# Designing a minibinder for a GIY-YIG nuclease family protein

How can a small protein grip a surface that is oily in the middle and charged at the edges? This site, on a GIY-YIG nuclease family protein from Nostocaceae, presents leucines and isoleucines, several acidic side chains, and a strand whose backbone can form hydrogen bonds. A partner must cover the nonpolar groups without stranding the polar ones.

Target sequence: MLKINPLELPSVSFQERKILPASPGIYFAISSNDEILYIGRTSNLRNRWKSHHRAVQFKSQSQNIRLAWLQVDDETLLPEIEAALIEHFAPAFNNTHLPGGIIRLTVDLPESMHRKLSVLAAKTGRKKAEIIRLLLDEAFQDVEE

Starting binder, 63 residues: MLSKREIIVILILLATEKAKEPKAGYQLRFSKDGDNYIARAYGTYKDGTKKYYEYSSEDVLKQ

Predicted starting complex, target first:
């Protein structure tokens, strides 16, 4: 079994955030306990924090938060990369729904669509519901409540 | 078959593992060439030597 330390990326303390590269990329907010609290995307890693509401949230944590980053050459890839990393790490601050606030939805699927979902679940080792939630989360990224 | 998202995560994790080698500094970059995703880890050693590690989605699919 491959044990991967998930984030040995270059990182700086939150107070030093101005030294981040002026490039497209993914950023990670990481706690002093090496917990990934938030994953986000931006077209400019250096400029992201000027008015970011998450900066206020991180300051209120009274923790030493550090920022890690991944440069992405083609910013059109940012939504896919962000979604994949959020799915993998499930950071607490990326969850926009309260824990325990689950509503059941029942939908009818065309038979071919259900077969493809079943195949994907088997190949990835994920539950069908987990796959559906991920896809809906991706589709809703730009949807305002 | 692995999904696109799973491939992306695997590439990033593989490249991050190589970033552990002793260096004066390093960068991790992610890019795409056609349908092939590429993750690079590179750094500069104290003597000025530069090293690059590259993983591609083709490499992952050959496992």
């Amino acid at each position: 079994m491959l044990k991967i330390n998930p984030l040995e990326l270059p990182s700086v303390s939150f107070q030093e955030r101005k030294i981040l590269p002026a490039s497209p990329g993914i950023y990670f907010a990481i706690s002093s306990n090496d917990e990934i609290l938030y994953i986000g995307r931006t077209s400019n890693l250096r400029n992201r924090w000027k008015s970011h509401h998450r900066a206020v949230q991180f300051k209120s944590q009274s923790q030493n938060i550090r920022l890690a980053w991944l440069q992405v050459d083609d910013e059109t890839l940012l939504p896919e990369i962000e979604a994949a990393l959020i799915e993998h790490f499930a950071p607490a601050f990326n969850n926009t729904h309260l824990p325990g606030g689950i509503i059941r939805l029942t939908v009818d699927l065309p038979e071919s669509m259900h077969r493809k979902l079943s195949v994907l679940a088997a190949k990835t080792g994920r539950k069908k519901a987990e796959i559906i939630r991920l896809l809906l989360d991706e589709a809703f990224q730009d949807v305002e409540e | 078959m692995l999904s696109k998202r799973e491939i992306i995560v695997i590439l990033i994790l593989l490249a991050t593992e190589k970033a552990k080698e002793p260096k004066a500094g390093y960068q991790l970059r992610f890019s795409k060439d056609g349908d092939n995703y590429i993750a690079r880890a590179y750094g500069t050693y104290k003597d000025g030597t530069k090293k690059y590690y590259e993983y591609s989605s083709e490499d992952v699919l050959k496992q």

The structures here are computed rather than measured, so read every effect on binding as a prediction.

The binder's first helix lies against a target helix spanning Glu80 to His88 and reaches toward the target's Ile4, Glu8 and Leu9. Its first strand runs beside the target's Leu70 and Gln71. Each step makes changes to the binder and is compared with the running best, initially the starting design.

## The first helix and the loop that follows

Step 1 is E6H+Y26P. Binder Glu6, in the first helix, has no lasting target contact, while Tyr26, in the loop, rests on target Leu9 and Pro10. Does this variant weaken or strengthen the association?

Prediction: It does neither, and the starting design stays. His6 also finds no partner, and Pro26 only grazes target Pro10, suggesting that the aromatic ring is dispensable.

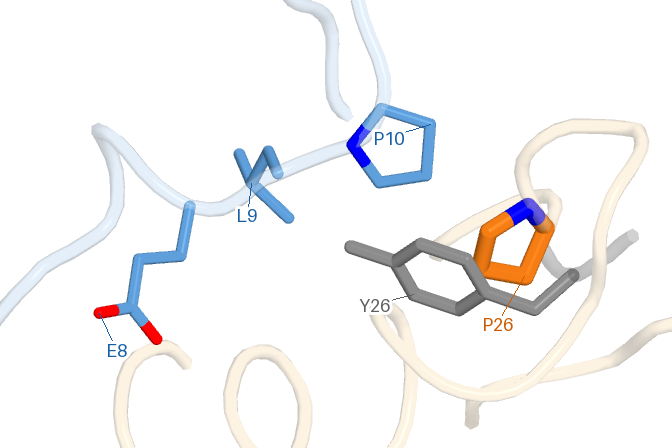
Y26P near target Glu8, Leu9 and Pro10, with the old side chain gray, the new one orange and target residues blue. Throughout, dashed lines are the polar contacts of just the one model drawn; a bond that most other predictions lack is treated as absent in the text.

Step 2, T16I+Y26K, replaces the same tyrosine along with helix residue Thr16, which just brushes target Leu9. Would it bind any differently from the running best?

Prediction: Yes, more strongly, and both changes are carried forward. Ile16 nestles against target Ile4 and Leu9, while Lys26 lightly touches Glu8 and Pro10. Extra nonpolar contact and a positive charge near an acid could each help, apparently outweighing losses such as binder Arg29's salt bridge to target Asp73.

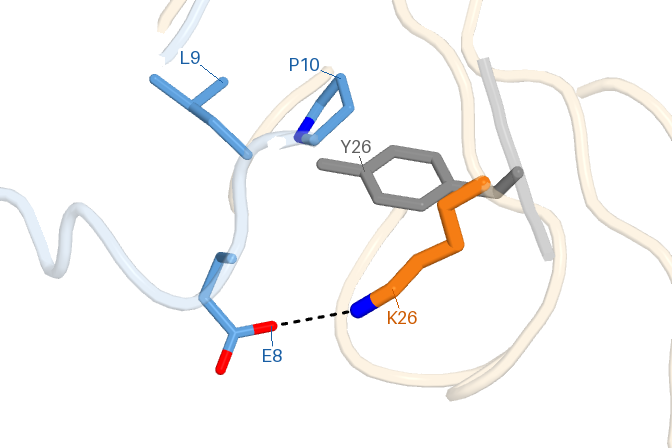
Y26K beside target Glu8, Leu9 and Pro10.

## The helix face and the neighboring strand

Step 3 is I12W+R29E. Binder Ile12 fits against target Leu70 and Leu85, and Arg29, on the strand, leans on target Gln71. Is the variant worse at binding than the running best?

Prediction: Yes, far worse. No reliable bound arrangement emerges, so there are no new contacts to read. Tryptophan may crowd the leucines, and glutamate may repel target Asp73.

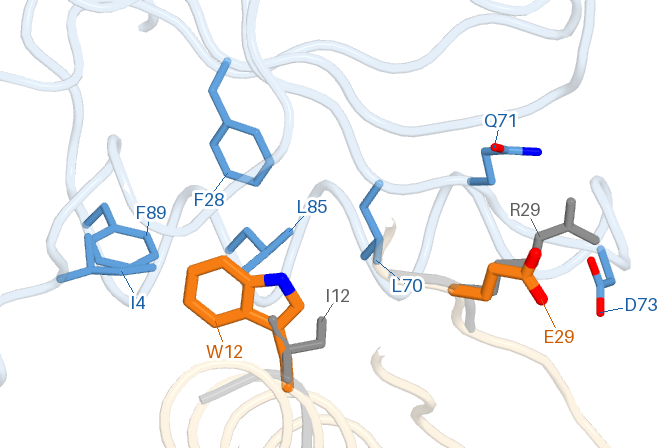
I12W+R29E laid onto the earlier design's pose, with target Ile4, Phe28, Leu70, Gln71, Asp73, Leu85 and Phe89.

Step 4 is R5I+K26L. Binder Arg5 lies over target Ala84 and forms a salt bridge with Glu87, while Lys26 skims Glu8 and Pro10. Does the pair weaken or strengthen the association?

Prediction: It weakens it, leaving the binder's placement uncertain. Both changes remove a positive charge near a target glutamate, and either could be responsible.

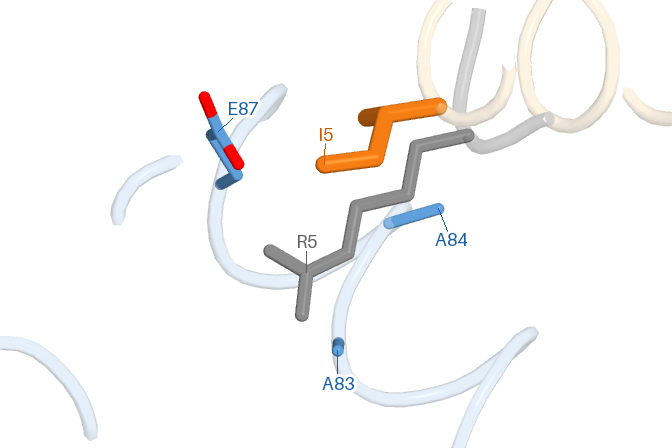
R5I beside target Ala83, Ala84 and Glu87.

Step 5 is I8L+K20D. On the helix, binder Ile8 contacts target Glu80 and Ile81, and Lys20 contacts target Glu8. Would binding be any different?

Prediction: Yes, weaker, with no dependable model of the complex. Aspartate would put like charges together, though leucine's different branching could also fit poorly.

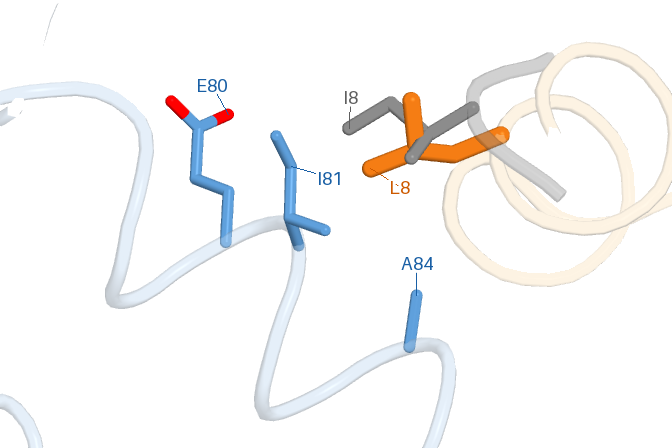
I8L beside target Glu80, Ile81 and Ala84.

Step 6 is I16W+A19K. Binder Ile16 covers target Ile4 and Leu9, while Ala19, a helical turn later, makes no steady contact. Is this variant worse at binding?

Prediction: Yes, worse, and its position on the target is unresolved. Tryptophan may be too bulky, or lysine may sit badly beside the oily Leu9.

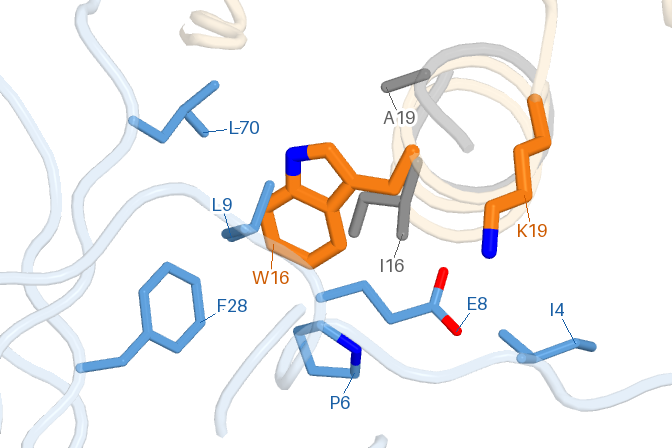
I16W+A19K with target Ile4, Pro6, Glu8, Leu9, Phe28 and Leu70.

Step 7, R5Q+S31Q, replaces binder Arg5, the partner of target Ala84 and Glu87, and strand residue Ser31, which sits against target Asp73. Does it weaken or strengthen the association?

Prediction: It weakens it greatly, and no convincing complex forms. Glutamine can hydrogen-bond but lacks arginine's charge, a plausible cost, although the longer side chain at 31 may share the blame.

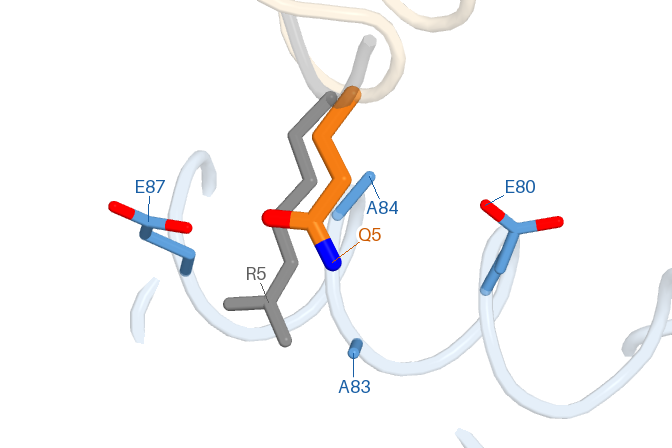
R5Q laid onto the earlier design's pose, with target Glu80, Ala83, Ala84 and Glu87.

Step 8 is K26Q+S31V. Binder Lys26 grazes target Glu8 and Pro10, and Ser31 adjoins target Asp73. Would the variant bind any differently from the running best?

Prediction: Yes, more weakly, again without a trustworthy placement. Losing a charge near one acid or a hydroxyl near the other could explain it.

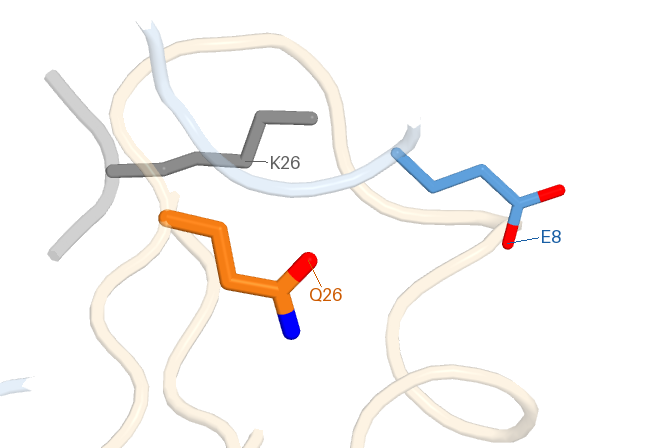
K26Q beside target Glu8.

## The ends of the first helix and nearby loops

Step 9 is A19L+K62R. Neither binder Ala19, late in the first helix, nor Lys62, in the second helix, steadily touches the target. Is the variant worse at binding?

Prediction: No, it's far better, and it becomes the running best. Leu19 reaches target Glu8 and Leu9, and binder Arg29 regains its salt bridge to Asp73. Arg62 makes no lasting contact, so leucine's extension of the nonpolar face is the likelier cause, though it is not tested alone.

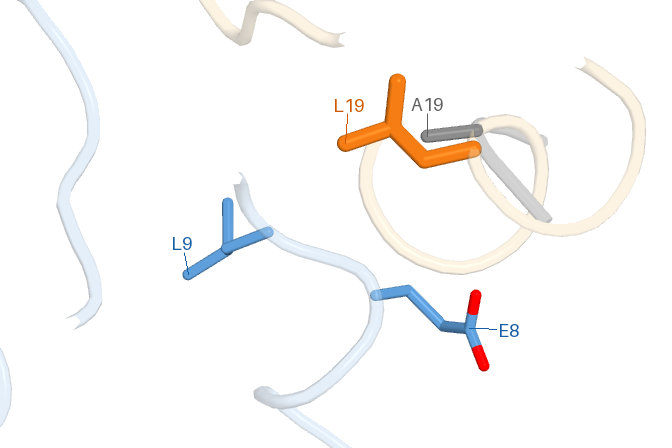
A19L beside target Glu8 and Leu9, with the old binder laid onto the new pose.

Step 10 is R5F+V9A. Binder Arg5 lies along target Glu80 and Ala84 and pairs with Glu87, while Val9 meets Ala84 and His88. Does this weaken or strengthen the association?

Prediction: It weakens it sharply, with no credible bound position. Phenylalanine cannot form the salt bridge, and alanine may leave a gap between the helices.

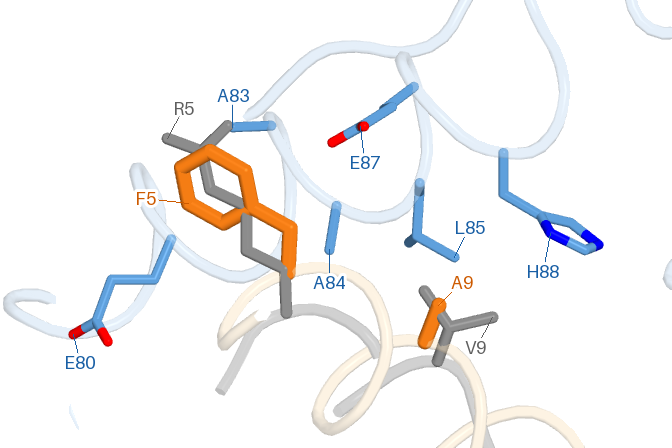
R5F+V9A with target Glu80, Ala83, Ala84, Leu85, Glu87 and His88.

Step 11 is L2H+I8V. Binder Leu2, just before the helix, has no steady partner, and Ile8 touches target Ile81. Would binding be any different?

Prediction: No, essentially no different, so the running best stays. His2 remains free of the target, and Val8 contacts Ile81 and Ala84. Valine branches close to the backbone as isoleucine does, which may preserve the fit.

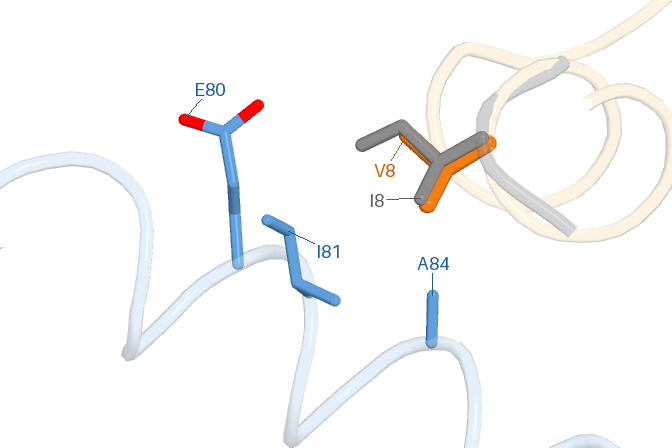
I8V beside target Glu80, Ile81 and Ala84.

Step 12 is P22F+Q27E. Binder Pro22, in the loop, has no regular target contact, and Gln27, on the strand, only brushes target Pro10 and Gln71. Is the variant worse at binding?

Prediction: No, they're comparable, and neither change is kept. Phe22 gains no partner and Glu27 retains the same faint contacts, so both positions seem peripheral.

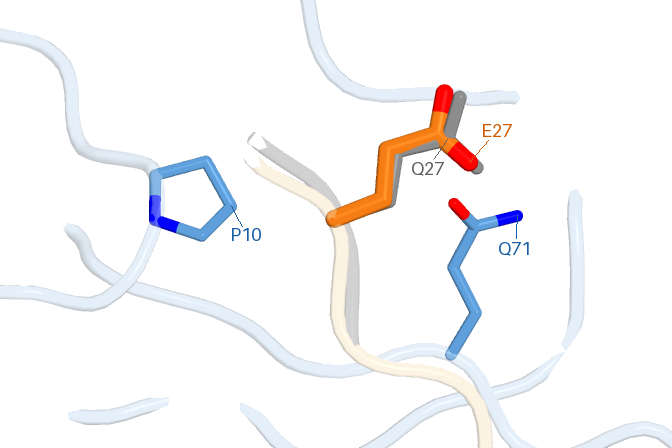
Q27E beside target Pro10 and Gln71.

## Where the strands pair

Step 13 is I16W+L28K. Binder Ile16 touches target Leu9. Leu28 fits against target Leu9 and Leu70, and its backbone hydrogen-bonds to that of Gln71. Does the variant weaken or strengthen the association?

Prediction: It weakens it severely, and the complex cannot be placed with confidence. Burying lysine among leucines is probably costly, and tryptophan may add crowding.

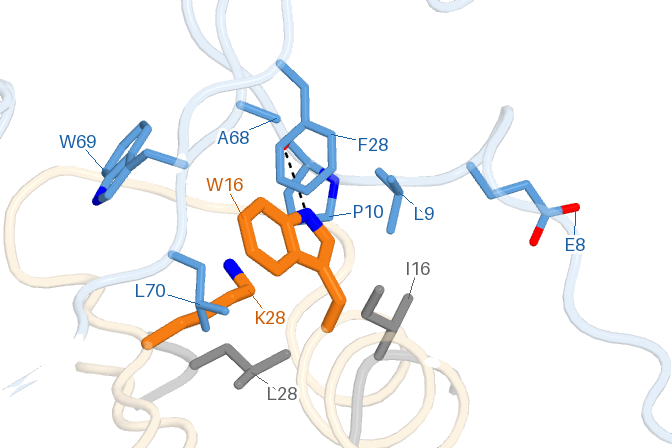
I16W+L28K with target Glu8, Leu9, Pro10, Phe28, Ala68, Trp69 and Leu70.

Step 14 is L13I+L28F. Binder Leu13, on the helix, reaches target Ile4 and His88, while Leu28 spans Leu9 and Leu70. Would it bind any differently?

Prediction: Yes, far more weakly. Ile13 loses touch with the target. Phe28 keeps the backbone bond and Leu9 but trades Leu70 for Pro10, and binder Leu19 comes away from target Glu8 and Leu9. Staying nonpolar seems insufficient when the shape changes.

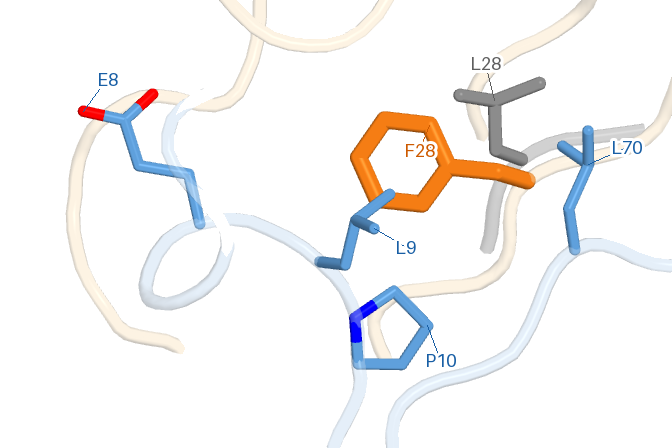
L28F beside target Glu8, Leu9, Pro10 and Leu70.

Step 15, E6R+L28I, replaces binder Glu6, which grazes target Arg126, and again Leu28, between target Leu9 and Leu70. Is the variant worse at binding?

Prediction: Yes, much worse. Arg6 has no steady contact, and Ile28 keeps Leu70 and the backbone bond but loses Leu9. Binder Leu19 detaches, and Lys26 loses the salt bridge it makes with target Glu8 in the running best. Altered branching may shift this edge, though repulsion between Arg6 and target Arg126 is also possible.

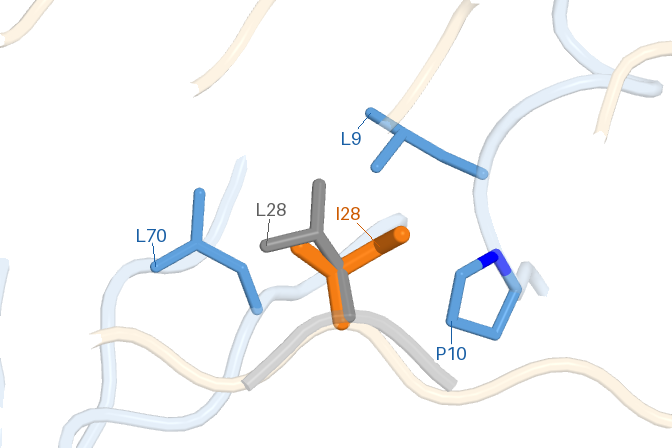
L28I beside target Leu9, Pro10 and Leu70.

Step 16, L28F+F30L, swaps two strand residues. Binder Leu28 contacts target Leu9 and Leu70, while Phe30 contacts Ile81 and makes backbone hydrogen bonds to Gln71 and Asp73. Does the swap weaken or strengthen the association?

Prediction: It weakens it greatly. Both positions keep these contacts, and Leu30 adds Leu70, so the local contacts don't explain the result. However, binder Ile8 and Leu19 lose their target partners, hinting that the helix is displaced.

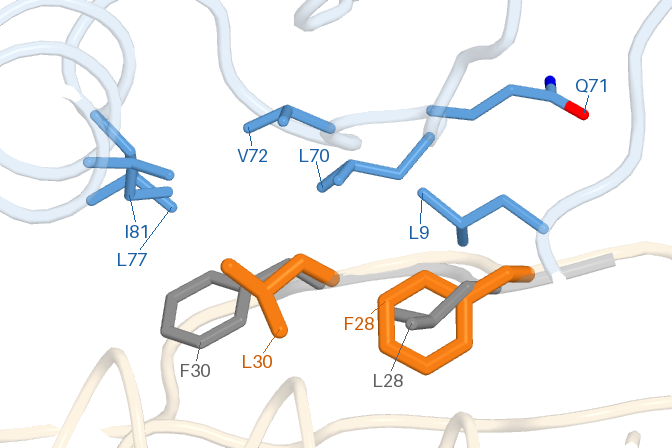
L28F+F30L with target Leu9, Leu70, Gln71, Val72, Leu77 and Ile81.

## The charged rim

Step 17 is E6K+K26S. Binder Glu6 lightly touches target Arg126, and Lys26 forms a salt bridge with target Glu8. Would binding differ from that of the running best?

Prediction: Yes, it is far weaker. Lys6 finds no partner, Ser26 merely skims target Pro10, and binder Leu19 again lifts away. Lys26 may help secure this edge in the running best, but a positive charge at 6 could hurt too.

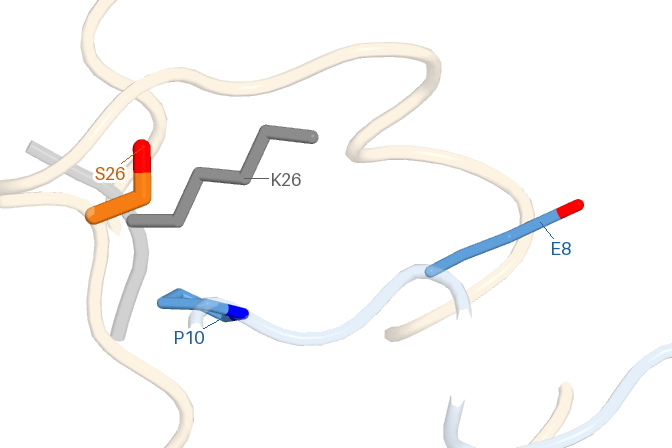
K26S beside target Glu8 and Pro10.

Step 18 is K20E+S31P. Binder Lys20 lies against target Glu8, and Ser31 against target Asp73. Is the variant worse at binding?

Prediction: Yes, far worse, with no reliable bound structure. Glutamate may repel Glu8, and proline may distort the strand.

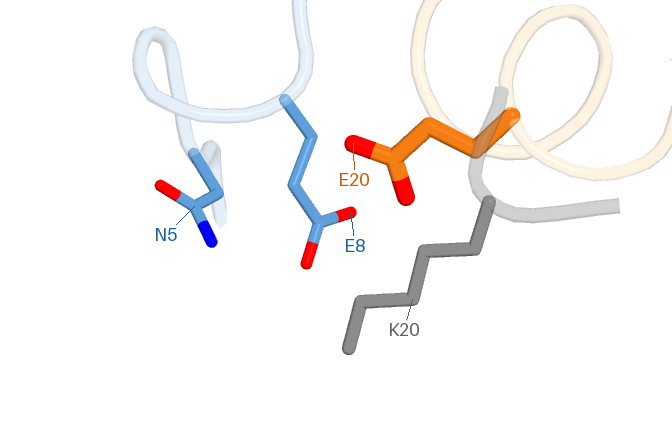
K20E beside target Asn5 and Glu8.

Step 19 is V9T+R29Y. Binder Val9 contacts target Ala84 and His88, and Arg29 forms a salt bridge with target Asp73. Does the variant weaken or strengthen the association?

Prediction: It weakens it. Thr9 keeps only His88, Tyr29 rests on Gln71 in place of the salt bridge, and binder Phe30 loses its backbone bond to Asp73. The added polarity at 9 and the lost charge at 29 may both contribute.

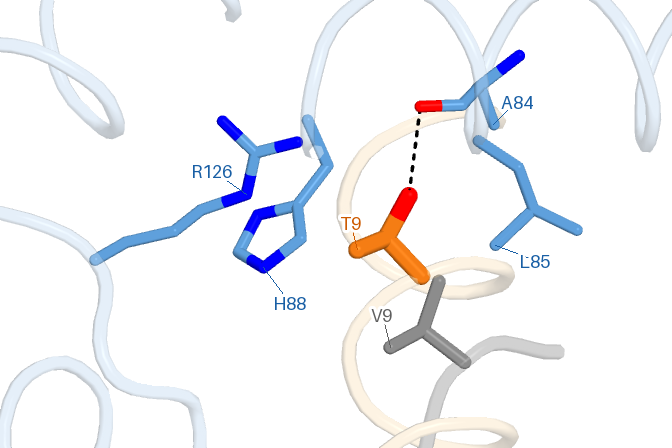
V9T beside target Ala84, Leu85, His88 and Arg126.

## The whole interface

The best design comes from step 9 and carries T16I+A19L+Y26K+K62R. It is predicted to bind far better than the start, with a confidently modeled interface.

Final binder: MLSKREIIVILILLAIEKLKEPKAGKQLRFSKDGDNYIARAYGTYKDGTKKYYEYSSEDVLRQ

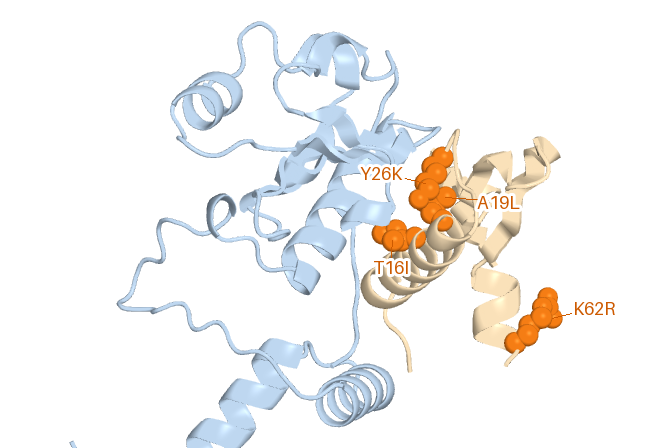
The final complex, with the target pale blue, the binder pale orange and side chains that differ from the start as orange spheres.

What does this target want? Because the changes come in pairs, preferences at single positions remain inferences, but the predictions favor a continuous face of aliphatic side chains on the binder's helix. Isoleucine or valine at 8 meets target Ile81, Val9 meets Ala84 and His88, Ile12 meets Leu70 and Leu85, and Leu13 meets Ile4 and His88. Ile16 and Leu19 extend the face over target Leu9.

On the strand, they favor Leu28 against target Leu9 and Leu70 and Phe30 against Ile81, with backbone hydrogen bonds to Gln71 and Asp73 and a small, polar Ser31 alongside. Around the rim, they favor positive charges facing the target's acids: Arg5 at Glu87, Lys20 and Lys26 at Glu8, and Arg29 at Asp73.

Binder positions 2, 22 and 27 appear tolerant. The predictions argue against tryptophan at 12 or 16, reshaping Leu28, positive charge at 6, acids at 20 or 29, and giving up Arg5 or Leu19's contact with the target.